Researcher: The target is a DUF551 domain-containing protein from Pseudomonadota, and its sequence is: MITTWRKEITYALKENGETWDDVIACTLSPKQWDIEFDDGYGTSCGKAFTAWTKYHVYFPAVYDGSEWVESVPRNPCDVAKEHVGGQ
The binder is an antibody Fv, and its starting heavy and light chains are: VH: EVQLQQSGVELVRAGSSVKMSCKASGYTVTDRRMNWVKQRPGQGLEWIGYNYPRLGEITYNEKFKGKTTLTVDKSSNTAYMQLRSLTSEDSAVYFCARLYSNDDNLYFDYWGQGTTLTVSS VL: DIQMTQIPSSLSASLGDRVSISCRASQDIQGNVNWYQQKPDGTIKLLIYFTSKLQSGVPSRFSGSGSGTDYSLTISNLEQEDIATYFCQQDYDTPYTFGGGTKLEIK

Predicted starting complex, target first:
């Protein structure tokens, strides 16, 4: 399935109640957010990246050939993170 | 072969709206970003925005937000641009253009022939 | 918004000449420049992408170069069919922006 990091990061931000206005740093350039890639089994992967808000760190994840954007809290907190991938 | 066929010349009155079309052939219109570009005489080219139905994404140049609405009809493989509250500043040739991407490349690889809009007072 | 300043706005040259068109960005755009040709009938096509990569079917007499803020399109051995207006365009960030255009006439 074709996607872009702009789409996938937008979705991950929304899951945390954040928006692009909350992003303070990203290793990708604006053009790189808009490059198309296959996030499904078998052909290509999105570029590695890190994006930061005041409260979260966002990064690429993969399981069984599928790619998405995951996040963790930026600072120590009492929120437990569920397992990513597997099971 | 990819082709983009745009609707014909439009002559409309100020204050009205117009909806112009861009029919794609040689690919499925929802699979790529369909962009719109304005060209006034002596003003060069201005990017208006794009619609990307596959990803549910519509992006506007802030200059054209509120002025324009971008839509796509998958069944006719056609993209549309509506301009509202027309003024003489809207008189221009409007192009549709497909945005193509691979690896690190991003460019308008196919263009429609343009639709000339003339807004009369 | 990233401004693209294109010079000259017009030029006149002879068949067989070599000409260059300059495009300057208001910030570093890291080579993210494309070049388009608009024929007199109004039709537009891509010539060069990502500074210097030649689109399929475009003659090798077209070439592009540059880095940072400064980019150029060079046309060698001008032919009658090269009568057109040429535009640079940055794809580094939205809104995508174009240079003001260069109208080429051949004597």
């Amino acid at each position: 399935m074709i996607t872009t990091w702009r789409k996938e990061i937008t979705y991950a931000l929304k899951e945390n109640g954040e928006t692009w206005d909350d992003v303070i740093a990203c290793t990708l350039s604006p053009k790189q957010w808009d490059i198309e890639f296959d996030d499904g089994y078998g052909t290509s992967c999105g570029k590695a990246f890190t994006a930061w808000t005041k409260y979260h760190v966002y990064f690429p994840a993969v399981y069984d050939g599928s790619e998405w954007v995951e996040s963790v809290p930026r600072n120590p907190c009492d929120v437990a993170k569920e397992h990513v991938g597997g099971q | 072969e990819v082709q983009l066929q745009q609707s014909g010349v439009e002559l409309v009155r100020a204050g009205s709206s117009v909806k112009m079309s861009c029919k794609a052939s040689g690919y499925t219109v929802t699979d790529r970003r369909m962009n719109w570009v304005k060209q006034r005489p002596g003003q060069g080219l201005e990017w208006i925005g794009y619609n990307y139905p596959r990803l549910g994404e519509i992006t506007y140049n802030e200059k054209f937000k509120g002025k324009t609405t971008l839509t796509v009809d998958k069944s006719s493989n056609t993209a549309y641009m509506q301009l509202r509250s027309l003024t003489s500043e809207d008189s221009a040739v409007y192009f549709c253009a497909r945005l193509y991407s691979n690896d690190d490349n991003l460019y308008f690889d196919y263009w429609g022939q343009g639709t000339t809009l003339t807004v009369s007072s | 918004d990233i401004q693209m300043t294109q010079i000259p706005s017009s030029l006149s040259a002879s068949l067989g000449d070599r000409v260059s068109i300059s495009c300057r960005a208001s910030q570093d755009i890291q080579g993210n420049v494309n070049w388009y040709q608009q024929k007199p009938d109004g039709t537009i096509k891509l010539l060069i992408y990502f500074t210097s990569k030649l689109q399929s079917g475009v003659p090798s007499r077209f070439s592009g170069s540059g880095s940072g803020t400064d980019y150029s399109l060079t046309i060698s051995n001008l032919e009658q069919e090269d009568i057109a207006t040429y535009f640079c365009q940055q794809d580094y960030d939205t809104p995508y922006t174009f240079g003001g255009g260069t109208k080429l006439e051949i004597k």
Numbering simply runs along each chain, not by an antibody scheme. Which part of the target does the antibody face?

Modeller: A patch made from the N-terminal stretch (I2, T3, T4, R6, K7), the segment from S29 to E36, and K47. It mixes charges: K31, K47, R6 and K7 are positive, D34 and E36 negative. In the starting model, heavy R32 and R33 pair with target E36, and heavy D104 pairs with K47. Light D91 pairs with K31, while light Y92 lies over S29 and P30. Heavy R54 and L55 cover I2, T3 and K7. Both the structures and the effects on binding discussed here are computed; no experiment stands behind them.

Researcher: The first candidate carries heavy E57D and heavy S101L. E57 sits in CDR-H2 near target D34, a like charge. S101, in CDR-H3, hydrogen-bonds to the backbone of E36 and packs against it. Is this variant a poorer binder than the starting design?

Modeller: Yes, a much poorer one by prediction, so the starting design remains the parent sequence. The model gives no trustworthy placement for D57 or L101, so there are no new contacts to read. E57D keeps the charge; my inference is that leucine is too bulky at 101.

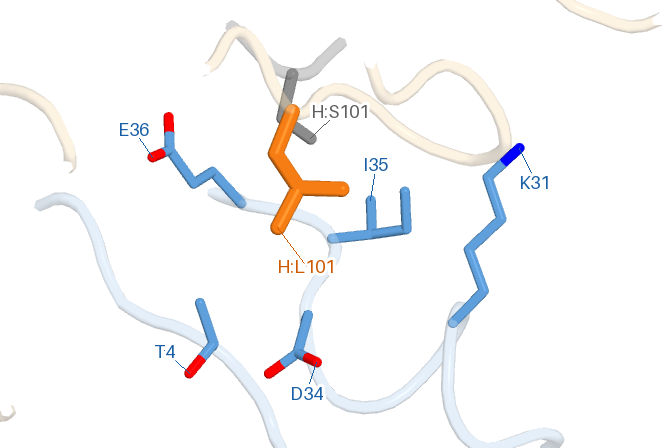
Heavy S101L, laid onto the earlier design's pose, near target T4, K31, D34, I35 and E36; the old side chain is gray, the new one orange and the target blue. These views use one predicted model apiece and draw its polar contacts as dashes; the text follows the consensus of the predictions, so the two can differ.

Researcher: Next, heavy D104Q with heavy L106E, both in CDR-H3. D104 forms a salt bridge with target K47, and its backbone hydrogen-bonds to K31. L106 packs on K31. Does the variant bind more tightly than the parent?

Modeller: No, far less tightly, according to the prediction, and the parent is unchanged. Again neither new side chain is placed reliably. A plausible reason is that neutral glutamine can't replace aspartate's charge pairing with K47, though the share owed to L106E is unknown.

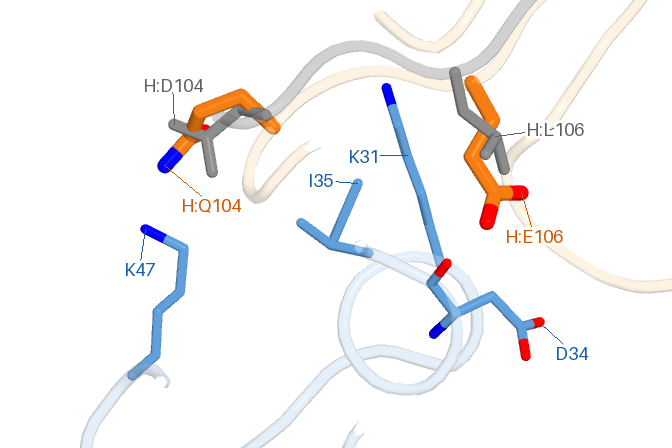
Heavy D104Q and L106E, laid onto the earlier design's pose, with target K31, D34, I35 and K47.

Researcher: Now heavy R32H and heavy Y52K. R32, in CDR-H1, has a salt bridge with target E36; Y52, in CDR-H2, hydrogen-bonds to the same residue. Would the pair be a gain or a loss for binding?

Modeller: A loss, the model predicts, and a plain one; the parent stays. H32 and K52 make no lasting contact with the target. Heavy L55 also loses its packing on K7, and S101 its packing on E36, while light D93 picks up a salt bridge with R6. Probably the two lost E36 contacts matter, but the pair can't be split.

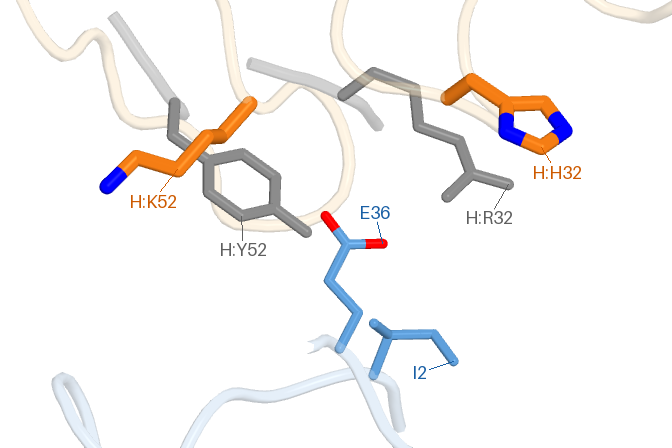
Heavy R32H and Y52K, with target I2 and E36.

Researcher: The following candidate has heavy S101A and heavy N102R. S101 still has its side-chain hydrogen bond and packing at E36; N102, beside it in CDR-H3, has no steady contact. Would these changes strengthen the grip on the target?

Modeller: Yes, binding is predicted to strengthen clearly, and both changes carry into a new parent sequence. A101 still packs on E36 and now bonds to it backbone to backbone. R102 packs on E36 and forms a salt bridge with it, while R32 gives up its own. L106 also reaches I35. The likely reason is arginine's positive charge beside a glutamate, although S101A came along with it.

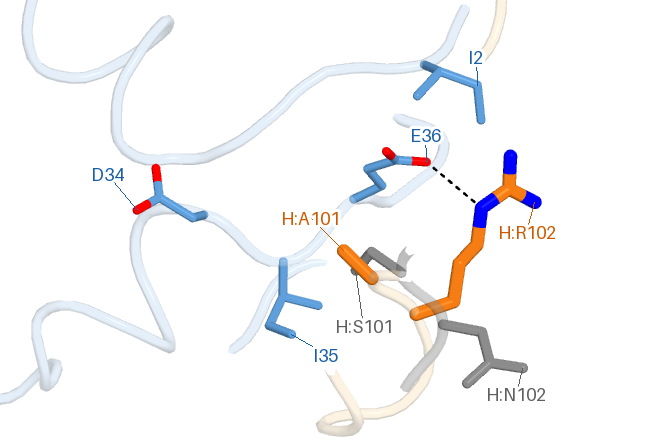
Heavy S101A and N102R, with target I2, D34, I35 and E36.

Researcher: From that parent, heavy L106V and light Y92N. L106 now packs on target K31 and I35. Y92, in CDR-L3, packs on S29 and P30 and shares a backbone-backbone hydrogen bond with K31. Is the result a poorer binder?

Modeller: Yes, much poorer in the prediction, so the parent is kept. V106 holds K31 but loses I35, and N92 has only a glancing contact with K31. Heavy A101 and R102 also stop packing on E36. I'd infer that both replacements are too small to cover the same surface.

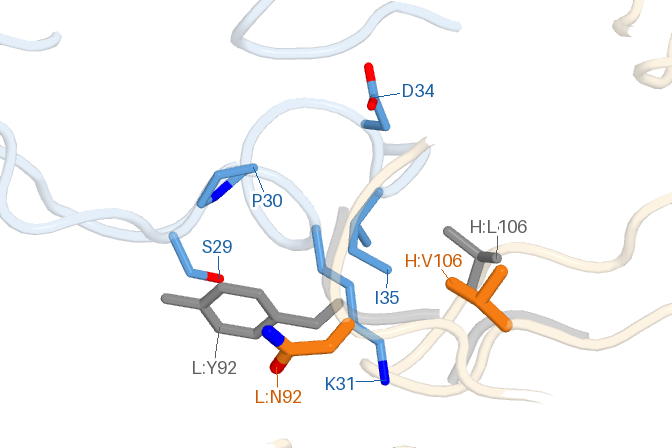
Heavy L106V and light Y92N, with target S29, P30, K31, D34 and I35.

Researcher: Then heavy R102N and heavy D103K. R102 has the packing and salt bridge at E36, while D103 only grazes I35. Does this one bind more tightly than the parent?

Modeller: No, it is predicted to bind far less tightly, and the parent stands. Neither new residue has a dependable position. Asparagine was the starting residue at 102 and carries no charge to pair with E36, which may explain part of the drop. What D103K adds to it can't be told.

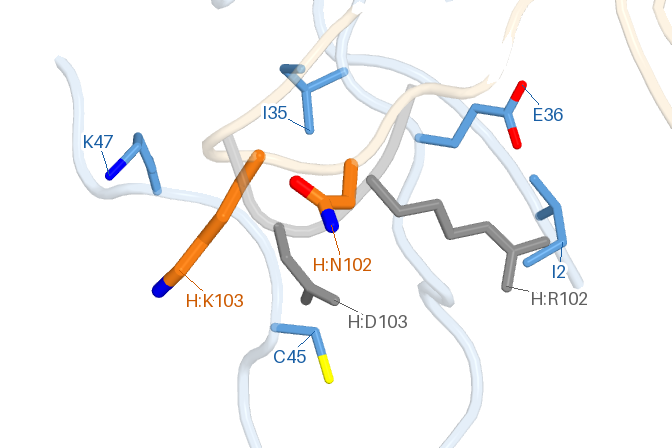
Heavy R102N and D103K, laid onto the earlier design's pose, with target I2, I35, E36, C45 and K47.

Researcher: What about heavy L55F with heavy R102K? L55 packs on target T3 and K7, and R102 is at E36 as before. A gain or a loss?

Modeller: A loss, plainly, in the computed ranking; neither change is kept. F55 still packs on T3 and K7. K102 has the same charge as arginine but only brushes I35 and E36, without the salt bridge. Y52 and A101 also come away from E36, A101 shifting to I35. Perhaps lysine's slimmer end group covers E36 less well.

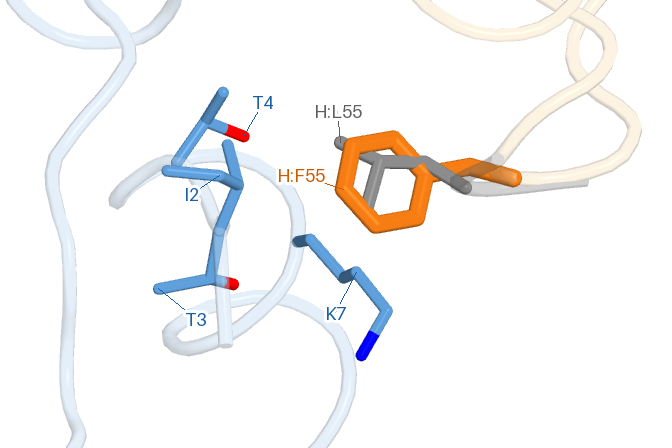
Heavy L55F, with target I2, T3, T4 and K7.

Researcher: Heavy R54L and light Y96E come next. R54 packs on target I2 from CDR-H2; Y96, in CDR-L3, lightly touches D34. Would they strengthen the grip?

Modeller: No, the grip is predicted to weaken, and the parent is unchanged. L54 still packs on I2, but E96 has no steady contact. One inference is that a negative glutamate is unwelcome near negative D34. The kept I2 contact gives no reason to blame R54L, but doesn't clear it either.

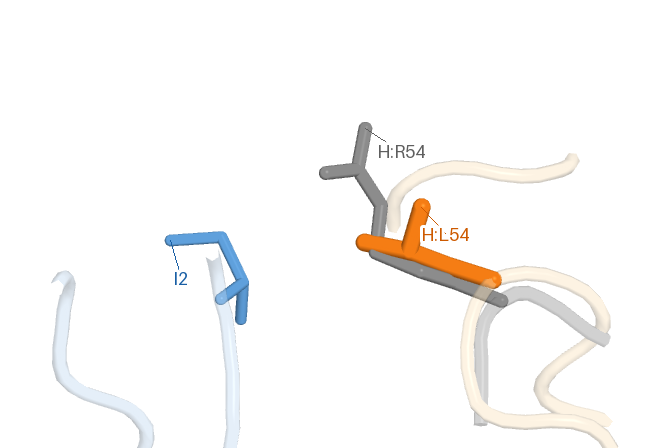
Heavy R54L, with target I2.

Researcher: Next, heavy L55Q and heavy N105D. L55 packs on T3 and K7; N105, in CDR-H3, barely meets K31 and I35. Is this a poorer binder than the parent?

Modeller: Yes, a poorer one by prediction, and the parent holds. Yet Q55 gains hydrogen bonds, to the backbone of I2 and to K7, and keeps packing on K7. D105 touches what N105 did. The visible cost is leucine's packing on T3, which polar glutamine may replace poorly. More hydrogen bonds don't guarantee a better prediction.

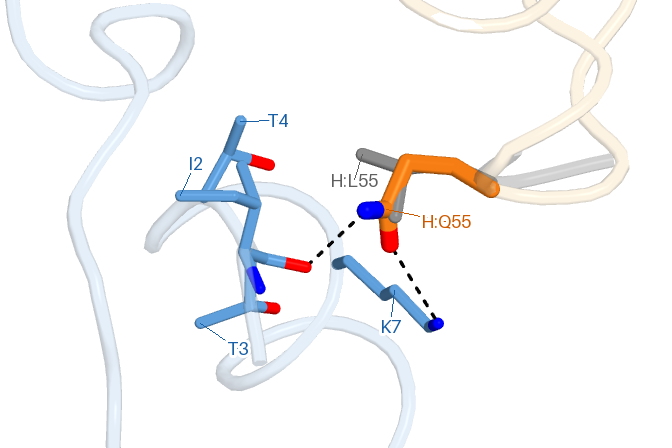
Heavy L55Q, with target I2, T3, T4 and K7.

Researcher: Now heavy L55Y with heavy R102V, the same two positions as in L55F with R102K. L55 packs on T3 and K7; R102 pairs with E36. Does the variant bind more tightly?

Modeller: No, much less tightly, the model predicts, so the parent remains. Y55 hydrogen-bonds to the backbone of I2 and T3 and packs on I2 and K7. V102 just touches I35. R32 regains a salt bridge with E36, but Y52 and A101 lose their packing there. The simplest inference is that uncharged valine can't pair with E36.

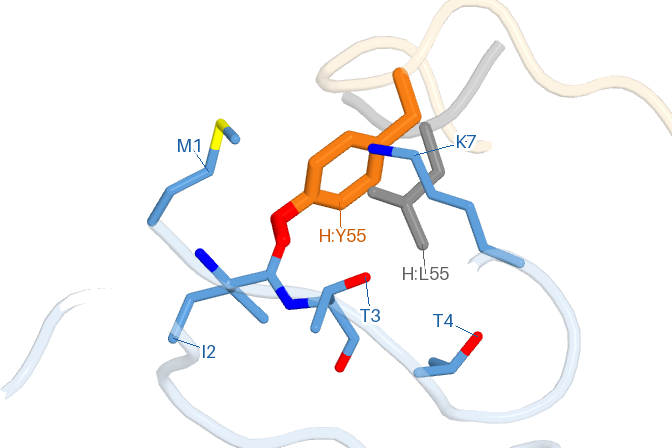
Heavy L55Y, with target M1, I2, T3, T4 and K7.

Researcher: Heavy L55Y returns, this time with heavy E57L. L55 has its T3 and K7 packing, and E57 sits near like-charged D34. Would removing that charge be a gain or a loss?

Modeller: A large loss, as predicted, and the parent is retained. Y55 makes the same contacts as in the last candidate, and L57 makes none that last. Removing a like charge near D34 might be expected to help, so the contacts don't explain this result. L55Y is in both failed pairs, but neither isolates it.

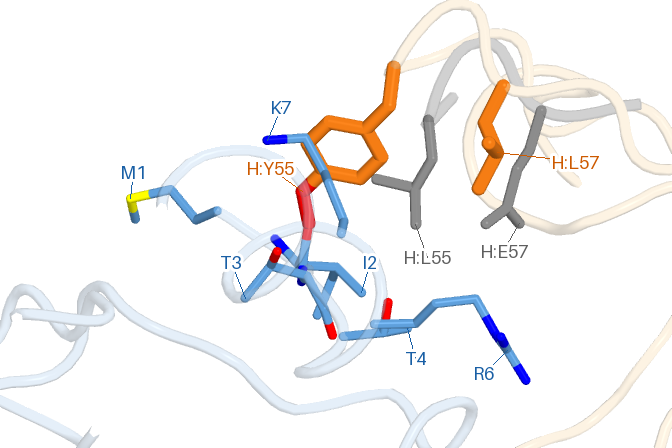
Heavy L55Y and E57L, with target M1, I2, T3, T4, R6 and K7.

Researcher: Then heavy D104E and heavy L106W. D104 has its salt bridge with K47 and backbone bond to K31; L106 packs on K31 and I35. Glutamate keeps the charge, so would this pair strengthen binding?

Modeller: No, binding is predicted to weaken severely, and the parent stays. E104 keeps the backbone bond to K31 but swaps K47 for contacts with K31 and Q32. W106 packs on K31 and D34, not I35. R33 also loses its bonds to D34 and E36. I'd infer that the larger side chains disturb a close fit.

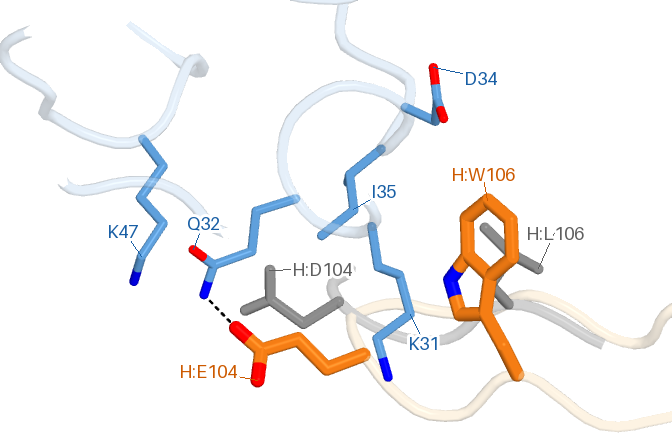
Heavy D104E and L106W, with target K31, Q32, D34, I35 and K47.

Researcher: Turning to the light chain: N32D and T94R. N32, in CDR-L1, hydrogen-bonds to target K31 and packs on it; T94, in CDR-L3, has no steady contact. Is this a poorer binder than the parent?

Modeller: No, a better one, by a plain margin in the prediction, so both changes join the parent sequence. D32 packs on K31 and forms a salt bridge with it. R94 packs on R6 despite the like charge. The natural inference is that aspartate suits positive K31 better than neutral asparagine does, but T94R's share is unknown.

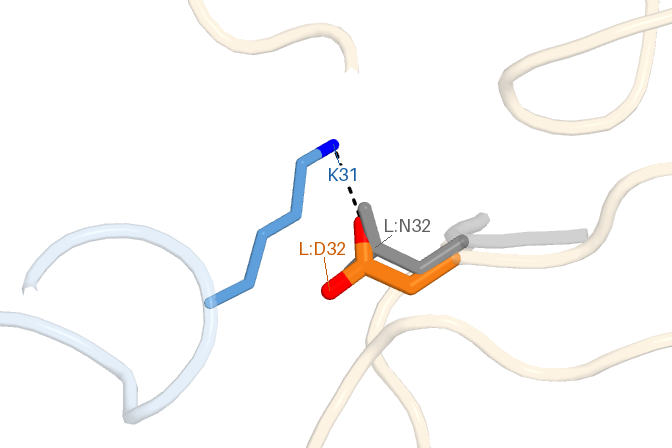
Light N32D, with target K31.

Researcher: On this new parent, heavy R32N and heavy Y50H. Neither R32 nor Y50 has a steady target contact now. Does the variant bind more tightly?

Modeller: No, just about as tightly, by prediction, so the parent is kept. N32 and H50 make no steady contact either. R33 gains packing on D34 while L55 loses T3. Little change is unsurprising where the old side chains weren't touching the target.

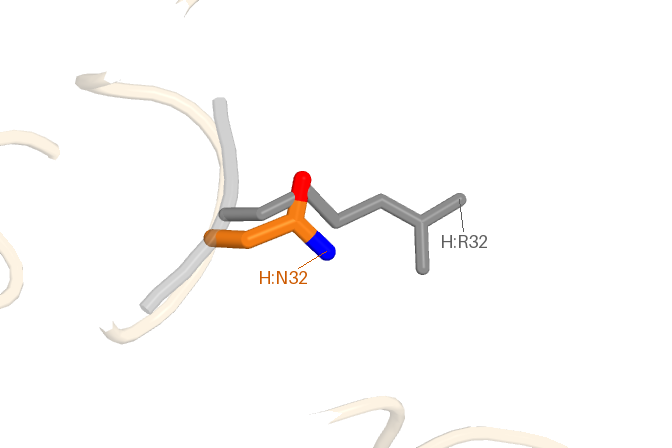
Heavy R32N, with no target residue close enough to be drawn.

Researcher: Next, heavy D104R and light D93N. D104 has its salt bridge with K47 and backbone bond to K31, and D93 packs on P30. A gain or a loss?

Modeller: A plain loss, the model predicts, and the parent stands. R104 keeps the backbone bond, but its positive charge now lies near positive K47. N93 still packs on P30. Repulsion at K47 is the likeliest reason, though D93N isn't ruled out.

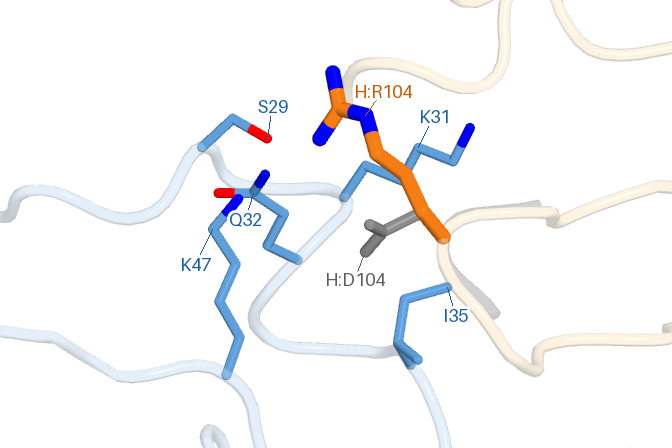
Heavy D104R, with target S29, K31, Q32, I35 and K47.

Researcher: And heavy R54H with heavy N105E? R54 packs on I2, and N105 barely touches K31 and I35. Would they strengthen the grip?

Modeller: No, predicted binding stays roughly where it was, and the parent is unchanged. H54 still packs on I2 and adds a hydrogen bond to its backbone; E105 has the same faint contacts as N105. Keeping the I2 packing may be why little changes.

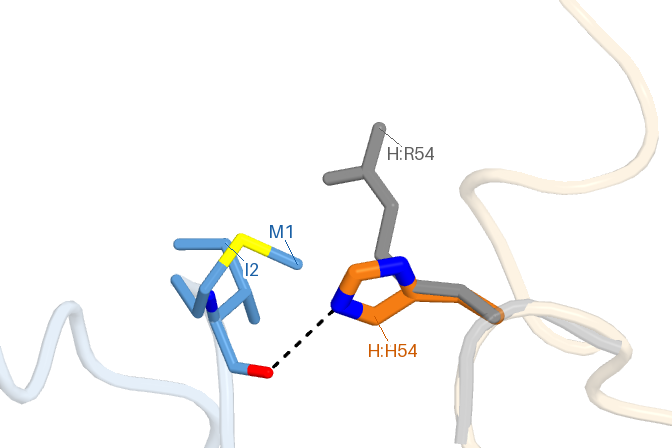
Heavy R54H, with target M1 and I2.

Researcher: So which design finishes as the overall best?

Modeller: The parent carrying heavy S101A and N102R plus light N32D and T94R. It is predicted to bind far better than the starting design, with moderate confidence in the modelled interface. Its heavy and light chains are: VH: EVQLQQSGVELVRAGSSVKMSCKASGYTVTDRRMNWVKQRPGQGLEWIGYNYPRLGEITYNEKFKGKTTLTVDKSSNTAYMQLRSLTSEDSAVYFCARLYARDDNLYFDYWGQGTTLTVSS VL: DIQMTQIPSSLSASLGDRVSISCRASQDIQGDVNWYQQKPDGTIKLLIYFTSKLQSGVPSRFSGSGSGTDYSLTISNLEQEDIATYFCQQDYDRPYTFGGGTKLEIK

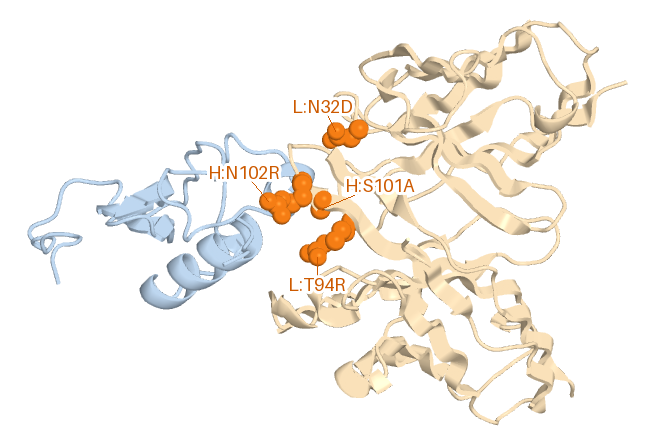
The whole final complex, with the target pale blue, the binder pale orange and the side chains that differ from the start as orange spheres.

Researcher: What does this target want from a binder?

Modeller: The predictions favor matching its charges. Around E36 they favor arginine at heavy 102: asparagine, lysine and valine all fared worse, though always with a second change. R33 also pairs with E36 in the final model, but was never varied. Next door at 101, alanine was accepted and leucine was not, which hints at a small side chain.

For K47, they favor aspartate at heavy 104. Glutamine, glutamate and arginine all lost in pairs, so charge and length both seem to count. For K31, they favor acids on the light chain: D32 arrived in a winning pair, and D91, never tested, also bridges to it.

The greasy contacts need fitted shapes. Leucine at heavy 106 outranked glutamate, valine and tryptophan, and leucine at heavy 55 outranked phenylalanine, glutamine and tyrosine, again only in pairs. Tyrosine at light 92 covers S29 and P30, and its one replacement, asparagine, lost in company with L106V.

There is more freedom at heavy 54, where histidine was tolerated, and at heavy 32 once R102 is in place. Heavy E57 is best left alone: both pairs that changed it fell far, for reasons the contacts don't show. Above all, avoid positive charge facing K47, lost charge at E36, and trading well-packed leucines for extra hydrogen bonds.